User: The target is a response regulator, with this sequence: MAEILVLDDVLDAVILVKKILTKQGHTVHTFTEEEQAIGFAGKNHIDLAILDIKLKKMSGIQVLEQLKKLNSTIKVIMLTGYPTIETAREAIELGAGEYCVKPIDKKELEAKVAEVLAR

The starting binder is a nanobody: EVQLVESGGGLVQPGGSLTLSCAASGFPIRIVVAAWYRQAPGKKRELVAYINVDGKTDYMKSVKGRFTISRDNAKNSVYLQMNSLRAEDTAVYYCAAGFRRDDPVTWGQGTLVTVSS

The two are predicted to dock like this:
């Protein structure tokens, strides 16, 4: 059981991820707005954040950077439909645990989350 | 600047061996799925072999057992060891990188391999 933050500007995406991971026994906090997600992480314990890169106000890379400044122990999975070598390099340099590409099926998401949490 | 540079191509007799190298710059090779493709004259480019981030490999049927893909993260490079070469292996070989099997986002310029008596 872990405290998981999910940030994606697409509402259906966060609802789906929440449904999958809550069924696995995790507590999942979903956001479609970057500042709300960062604010929540500043006031609450988060074990894992799942971040989309392409967001409306700031990139998921910038969110990753802010979360690591708040607490360097937060584990991060980037999950994007717009993969580039540059964003993958940036994510790894900033301490992301994984860089995943959409679409991702239910079993793949569950396995990746379990793997990152076990580190 | 993101770049892949192939080397090691050349002329070789049937049954011979070659090692192709692909040097990556501007990013760590360990974060991508690396692959070798080839394109013979008049043919479609085809996936030859790939190596995943976790180190798992796979090969096209006609090269399995003869070719070996490998990665050296310290040298930021990917290799293709080609043994028991045949005339049908003649092609331009391309190094490629991406995040999925058979979906590269960047390519090298290619190195020619000619297998001929």
């Amino acid at each position: 059981m872990a405290e998981i933050l999910v940030l994606d500007d697409v509402l259906d995406a966060v609802i789906l991820v929440k449904k999958i991971l809550t069924k696995q026994g995790h507590t999942v906090h979903t956001f479609t707005e970057e500042e709300q997600a960062i604010g929540f992480a500043g006031k609450n314990h988060i074990d894992l954040a799942i971040l989309d890169i392409k967001l409306k106000k700031m990139s998921g890379i910038q969110v990753l950077e802010q979360l690591k400044k708040l607490n360097s122990t937060i584990k991060v999975i980037m999950l994007t439909g717009y993969p580039t070598i540059e964003t993958a390099r940036e994510a790894i340099e900033l301490g992301a645990g994984e860089y995943c590409v959409k679409p991702i099926d239910k079993k793949e998401l569950e396995a990746k989350v379990a793997e990152v949490l076990a580190r | 600047e993101v770049q892949l540079v192939e080397s090691g191509g050349g002329l070789v007799q049937p049954g011979g061996s070659l090692t192709l190298s692909c040097a990556a710059s501007g990013f760590p090779i360990r974060i991508v799925v690396a692959a070798w493709y080839r394109q013979a004259p008049g043919k479609k480019r085809e996936l030859v072999a790939y190596i995943n981030v976790d180190g798992k490999t796979d090969y096209m049927k006609s090269v399995k057992g003869r070719f070996t893909i490998s990665r050296d993260n310290a040298k930021n490079s990917v290799y293709l060891q080609m043994n028991s070469l045949r005339a049908e292996d003649t092609a331009v070989y391309y190094c490629a990188a991406g995040f999925r099997r058979d979906d590269p986002v960047t390519w090298g310029q290619g190195t020619l391999v000619t297998v001929s008596s």

Where is the site?

Model: It spans a target helix carrying Ile85, Ala88, Arg89 and Ile92, a strand carrying Tyr99 and Val101, and neighboring loops. Numbering is sequential along each chain, without an antibody scheme. Every structure and every rise or fall in affinity here is a computational estimate, not a measurement. Each step is compared with the template, the best design so far.

User: What does Ile31Tyr do in the binder's CDR1?

Model: Predicted affinity decreases sharply. Ile31 rests against target Ala88, Arg89 and Ile92, whereas the mutant has no reliable modelled pose. The larger ring may not fit the interface as it is arranged in this template.

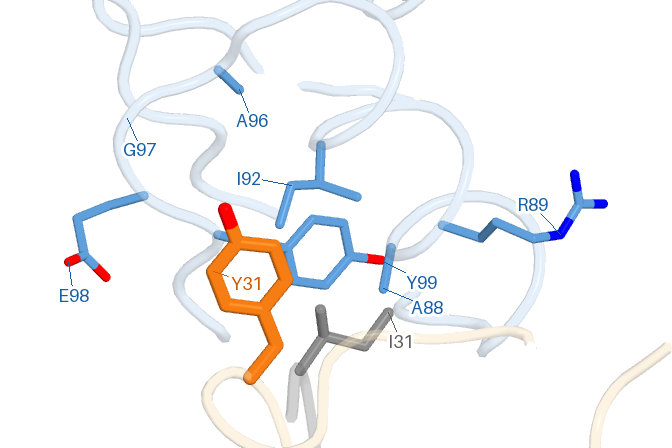
Ile31Tyr near target Ala88, Arg89 and Ile92, with the old side chain gray, the new one orange and target residues blue. Each close-up shows one of several predicted models, with close polar atoms joined by dashes; a bond that most other predictions lack is treated as absent in the text.

User: And Phe27Tyr, in the same loop?

Model: It is predicted to be highly damaging. Phe27 lies against target Ile85, and with tyrosine the binder cannot be placed confidently. The added hydroxyl may be costly to bury beside a nonpolar side chain.

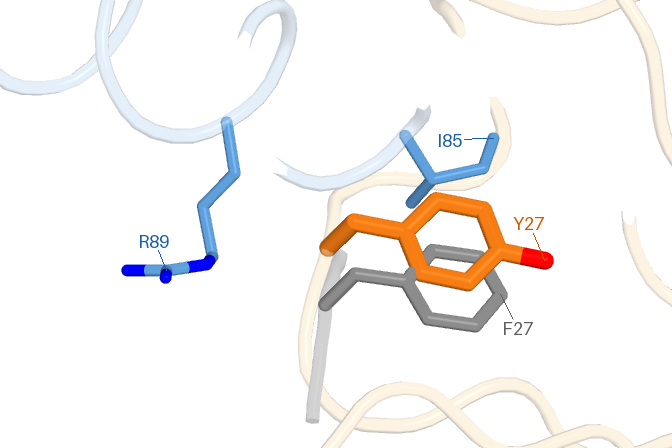
Phe27Tyr with target Ile85 and Arg89.

User: What about Phe27Trp?

Model: This mutation is expected to reduce affinity, though less than tyrosine. No dependable pose shows whether the contact with target Ile85 survives. Tryptophan is still aromatic, but perhaps too bulky here.

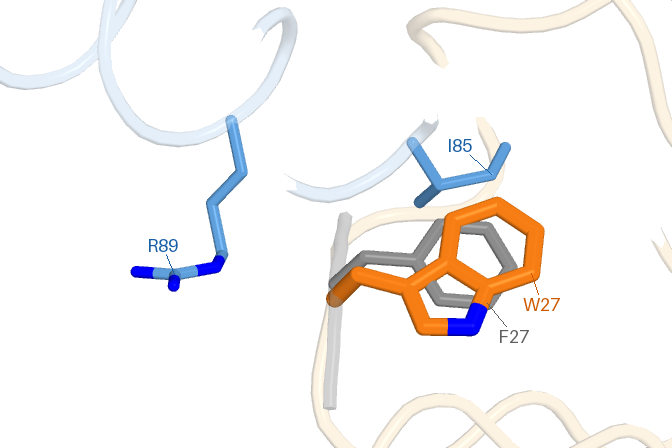
Phe27Trp with target Ile85 and Arg89.

User: How does Arg100Met fare in CDR3?

Model: It is predicted to be strongly deleterious. Arg100 hydrogen-bonds to the backbone of target Val101, Lys102 and Pro103. Methionine's side chain is long but cannot donate such bonds, which may explain why the binder's position becomes uncertain.

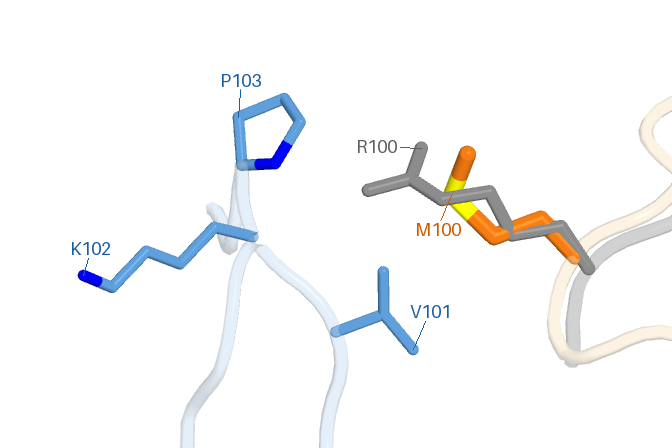
Arg100Met beside target Val101, Lys102 and Pro103.

User: What happens with Ile31Tyr + Asp54Ile?

Model: Predicted affinity decreases. The pair replaces Ile31, which touches the target helix, and CDR2's Asp54, which has no steady contact. The loss is smaller than with Ile31Tyr alone, suggesting that Asp54Ile compensates in part, but no trustworthy pose shows how.

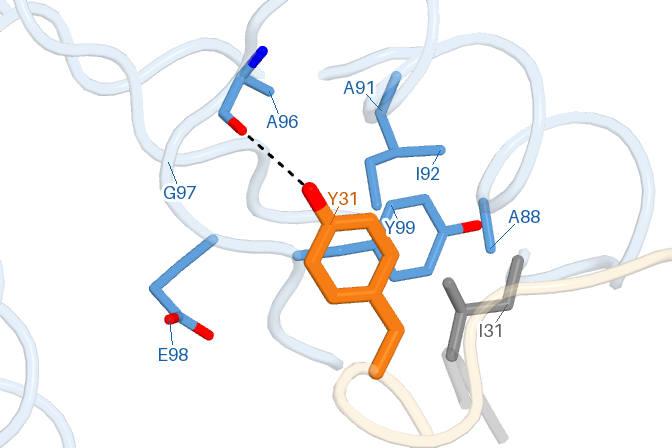
Ile31Tyr among target Ala88, Ile92, Glu98 and Tyr99.

User: And Phe99Met + Arg100Leu, both in CDR3?

Model: Together they are expected to reduce affinity greatly. Phe99 nestles among target Pro83, Thr84, Ile85, Ala88, Tyr99 and Val101. Its ring and the hydrogen-bonding group of Arg100 disappear together, so neither mutation alone can be blamed for the poorly defined complex.

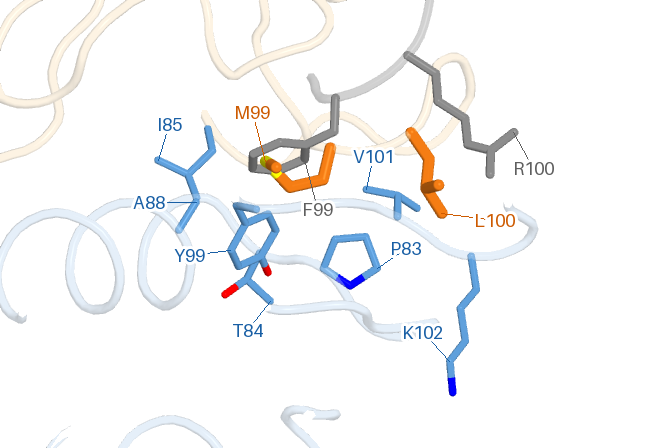
Phe99Met + Arg100Leu with target Pro83, Ile85, Tyr99, Val101 and Lys102.

User: What does Phe99Val do?

Model: Predicted affinity decreases steeply, and no convincing pose remains. Valine is hydrophobic but short and branched, and probably cannot fill the space from target Pro83 to Tyr99 as the ring does.

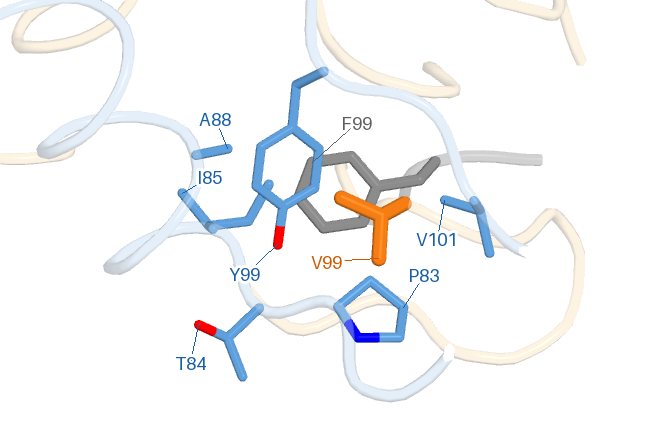
Phe99Val among target Pro83, Ile85, Ala88, Tyr99 and Val101.

User: How about Gly26Asn + Phe27Tyr in CDR1?

Model: The pair is predicted to be very damaging, so the starting design remains the template. Gly26 makes a backbone hydrogen bond to target Arg89, and Phe27 touches target Ile85, but the mutant's contacts are uncertain. Phe27Tyr already fares badly alone, so this says little about asparagine.

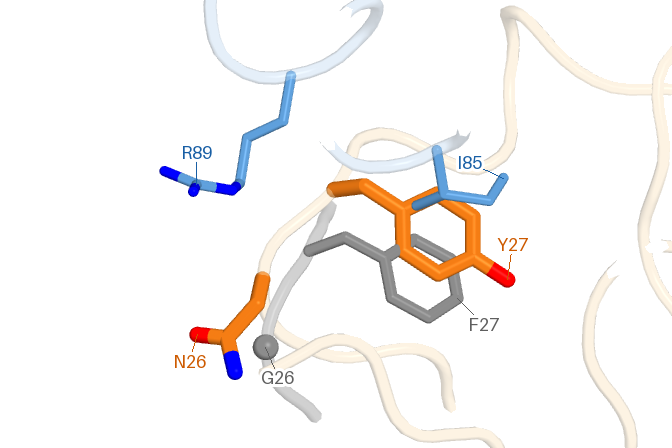
Gly26Asn + Phe27Tyr near target Ile85 and Arg89.

User: What about Val32Leu, also in CDR1?

Model: Predicted affinity increases, and this becomes the template. Both side chains only graze target Ile85, but the binder shifts. Its Phe27 gains contact with target Ala88, its Pro28 reaches target Ile92, and its Arg30 forms a salt bridge with target Glu98. In exchange, binder Ile31 leaves target Ala88, binder Thr106 leaves target Ile85, and binder Arg100 loses its hydrogen bond to target Val101. The benefit probably comes from this repositioning.

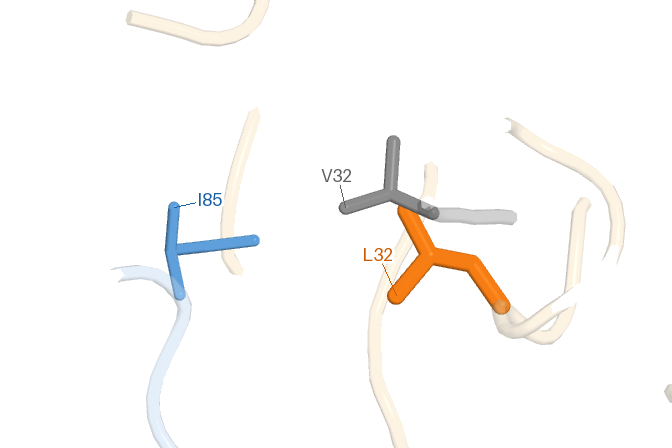
Val32Leu with target Ile85.

User: On that template, what does Arg100Gln do?

Model: It is expected to reduce affinity severely. Arg100 now hydrogen-bonds to the backbone of target Gly81 and Lys102 and leans on Pro83. The mutant has no settled pose, perhaps because glutamine, although a hydrogen-bond donor, is shorter and uncharged.

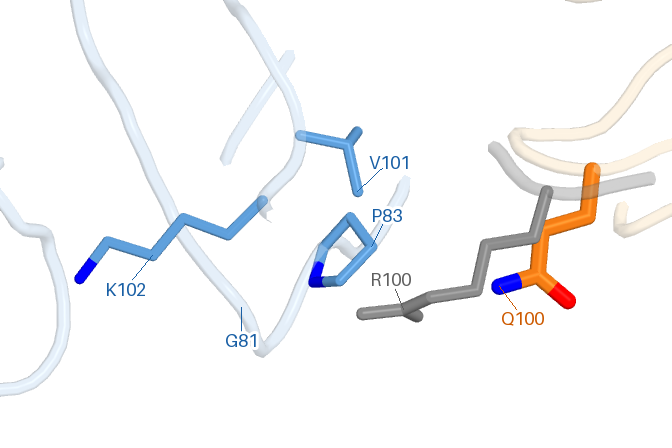
Arg100Gln beside target Gly81, Pro83, Val101 and Lys102.

User: And Phe99Met by itself?

Model: This step is predicted to be strongly deleterious. Phe99 still occupies the hollow around target Ile85, Tyr99 and Val101, while the methionine variant cannot be positioned reliably. A flexible chain seems a poor substitute for a flat, rigid ring.

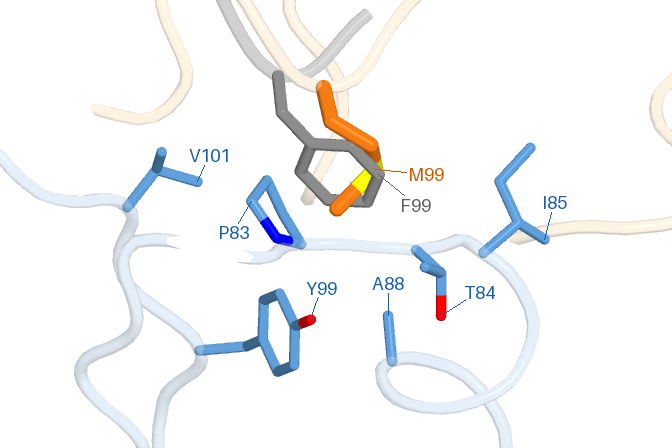
Phe99Met among target Pro83, Ile85, Tyr99 and Val101.

User: What comes of Phe27Met + Phe99Leu?

Model: A large decrease in predicted affinity follows. The pair removes one ring from target Ile85, Ala88 and Arg89 and another from the neighboring hollow, leaving the pose unclear. Hydrophobicity alone appears insufficient, though the two effects cannot be separated.

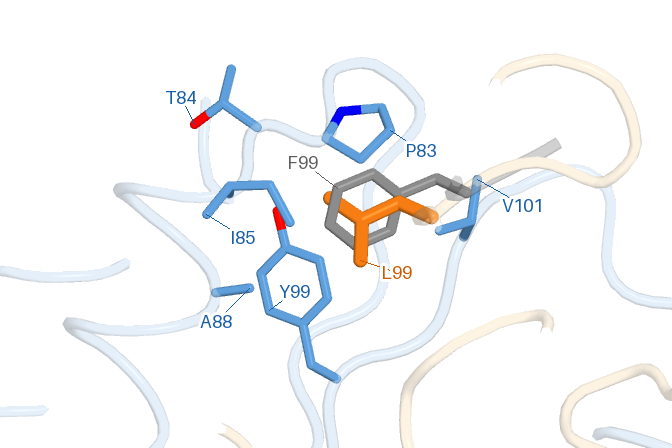
Phe99Leu with target Pro83, Ile85, Ala88 and Tyr99.

User: How does Asp54Ile fare alone?

Model: It is predicted to be beneficial and joins Val32Leu in the template. Asp54 sits near target Glu108, which is also negative. Isoleucine instead lies against target Lys107 and Glu108, and binder Val53 gains contact with target Glu108 and Lys112. Removing the repulsion plausibly lets CDR2 settle against the nonpolar stems of these charged side chains.

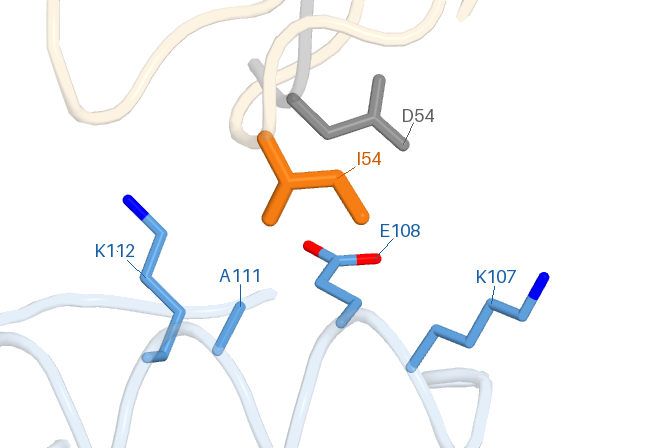
Asp54Ile near target Lys107, Glu108, Ala111 and Lys112.

User: What about Arg30Glu in CDR1?

Model: Predicted affinity decreases greatly. Arg30 pairs with target Glu98 and hydrogen-bonds to the backbone of target Gly97, despite lying near the target's positive Arg119. Glutamate gives no credible pose. Losing those bonds and facing Glu98 with a like charge probably outweighs any attraction to Arg119.

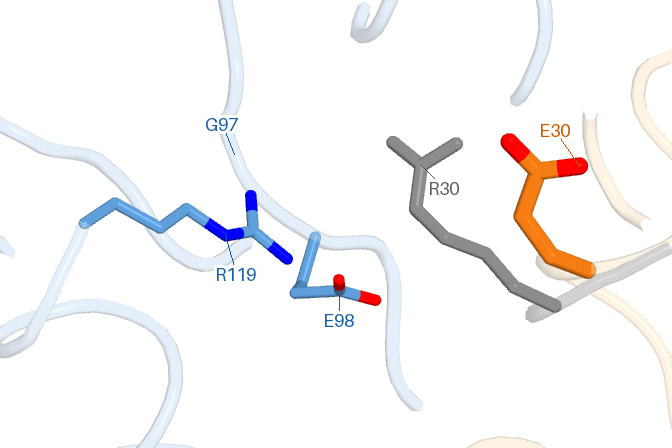
Arg30Glu with target Gly97, Glu98 and Arg119.

User: And Arg100Lys + Val105Ile in CDR3?

Model: This combination is expected to reduce affinity. Lysine keeps the charge but only brushes target Val101, losing the hydrogen bonds to target Gly81 and Lys102 and the contact with Pro83. Ile105 touches target Ile85 just as valine does. Lysine is therefore the likelier cause, although it is not tested alone.

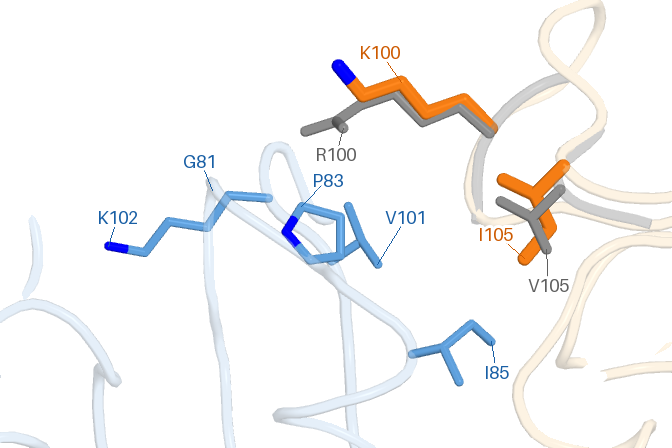
Arg100Lys + Val105Ile with target Gly81, Pro83, Ile85, Val101 and Lys102.

User: What does Gly26Tyr + Ile31Tyr do in CDR1?

Model: The pair is predicted to be advantageous, and both mutations enter the template. Tyr26 keeps the backbone hydrogen bond to target Arg89. Ile31 by now touches target Tyr99, whereas Tyr31 lies against target Ile92 and Glu98. Binder Phe27 also reaches Ile92, as binder Pro28 leaves it. Ile31Tyr is predicted to be damaging in the starting design, so the shifted pose may make room for the ring, or Tyr26 may contribute. Neither mutation can take sole credit.

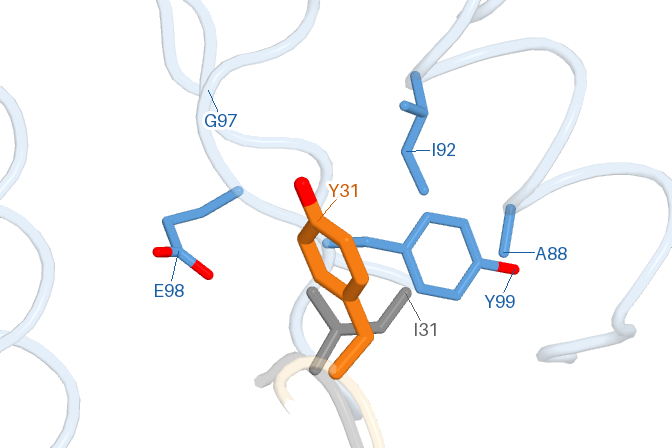
Ile31Tyr among target Ala88, Ile92, Glu98 and Tyr99.

User: Which design ranks best overall?

Model: It carries Gly26Tyr + Ile31Tyr + Val32Leu + Asp54Ile: EVQLVESGGGLVQPGGSLTLSCAASYFPIRYLVAAWYRQAPGKKRELVAYINVIGKTDYMKSVKGRFTISRDNAKNSVYLQMNSLRAEDTAVYYCAAGFRRDDPVTWGQGTLVTVSS

Its predicted affinity is far higher than that of the starting design, and its modelled interface is moderately confident.

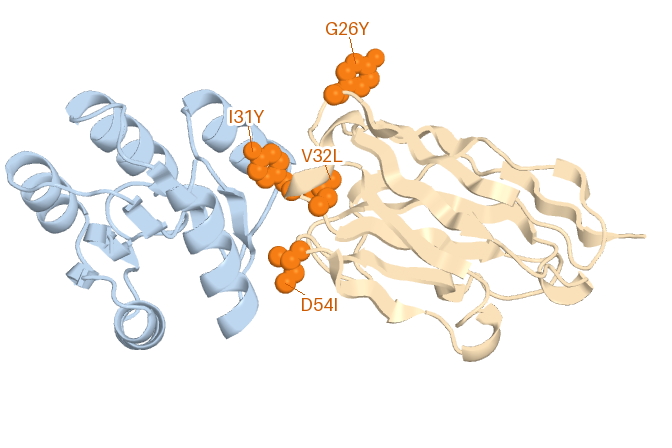
The whole final complex, with the target pale blue, the binder pale orange and side chains that differ from the start as orange spheres.

User: What does this target want from a binder?

Model: The predictions favor two phenylalanines on the target's nonpolar patch: binder Phe99 in the hollow lined by target Pro83, Ile85, Ala88, Tyr99 and Val101, and binder Phe27 along the helix bearing Ile85. They also favor two binder arginines, Arg100 to hydrogen-bond with the target backbone and Arg30 to pair with target Glu98.

Around these, they favor leucine at binder position 32 and an uncharged, hydrophobic side chain at 54, facing target Glu108. Tyrosines at binder positions 26 and 31 are supported only as a pair, with Leu32 and Ile54 already present.

In the binder, they disfavor smaller or nonaromatic side chains at 99, tyrosine or tryptophan at 27, negative charge at 30 or 54, and every replacement tried for Arg100, where positive charge alone appears not to be enough.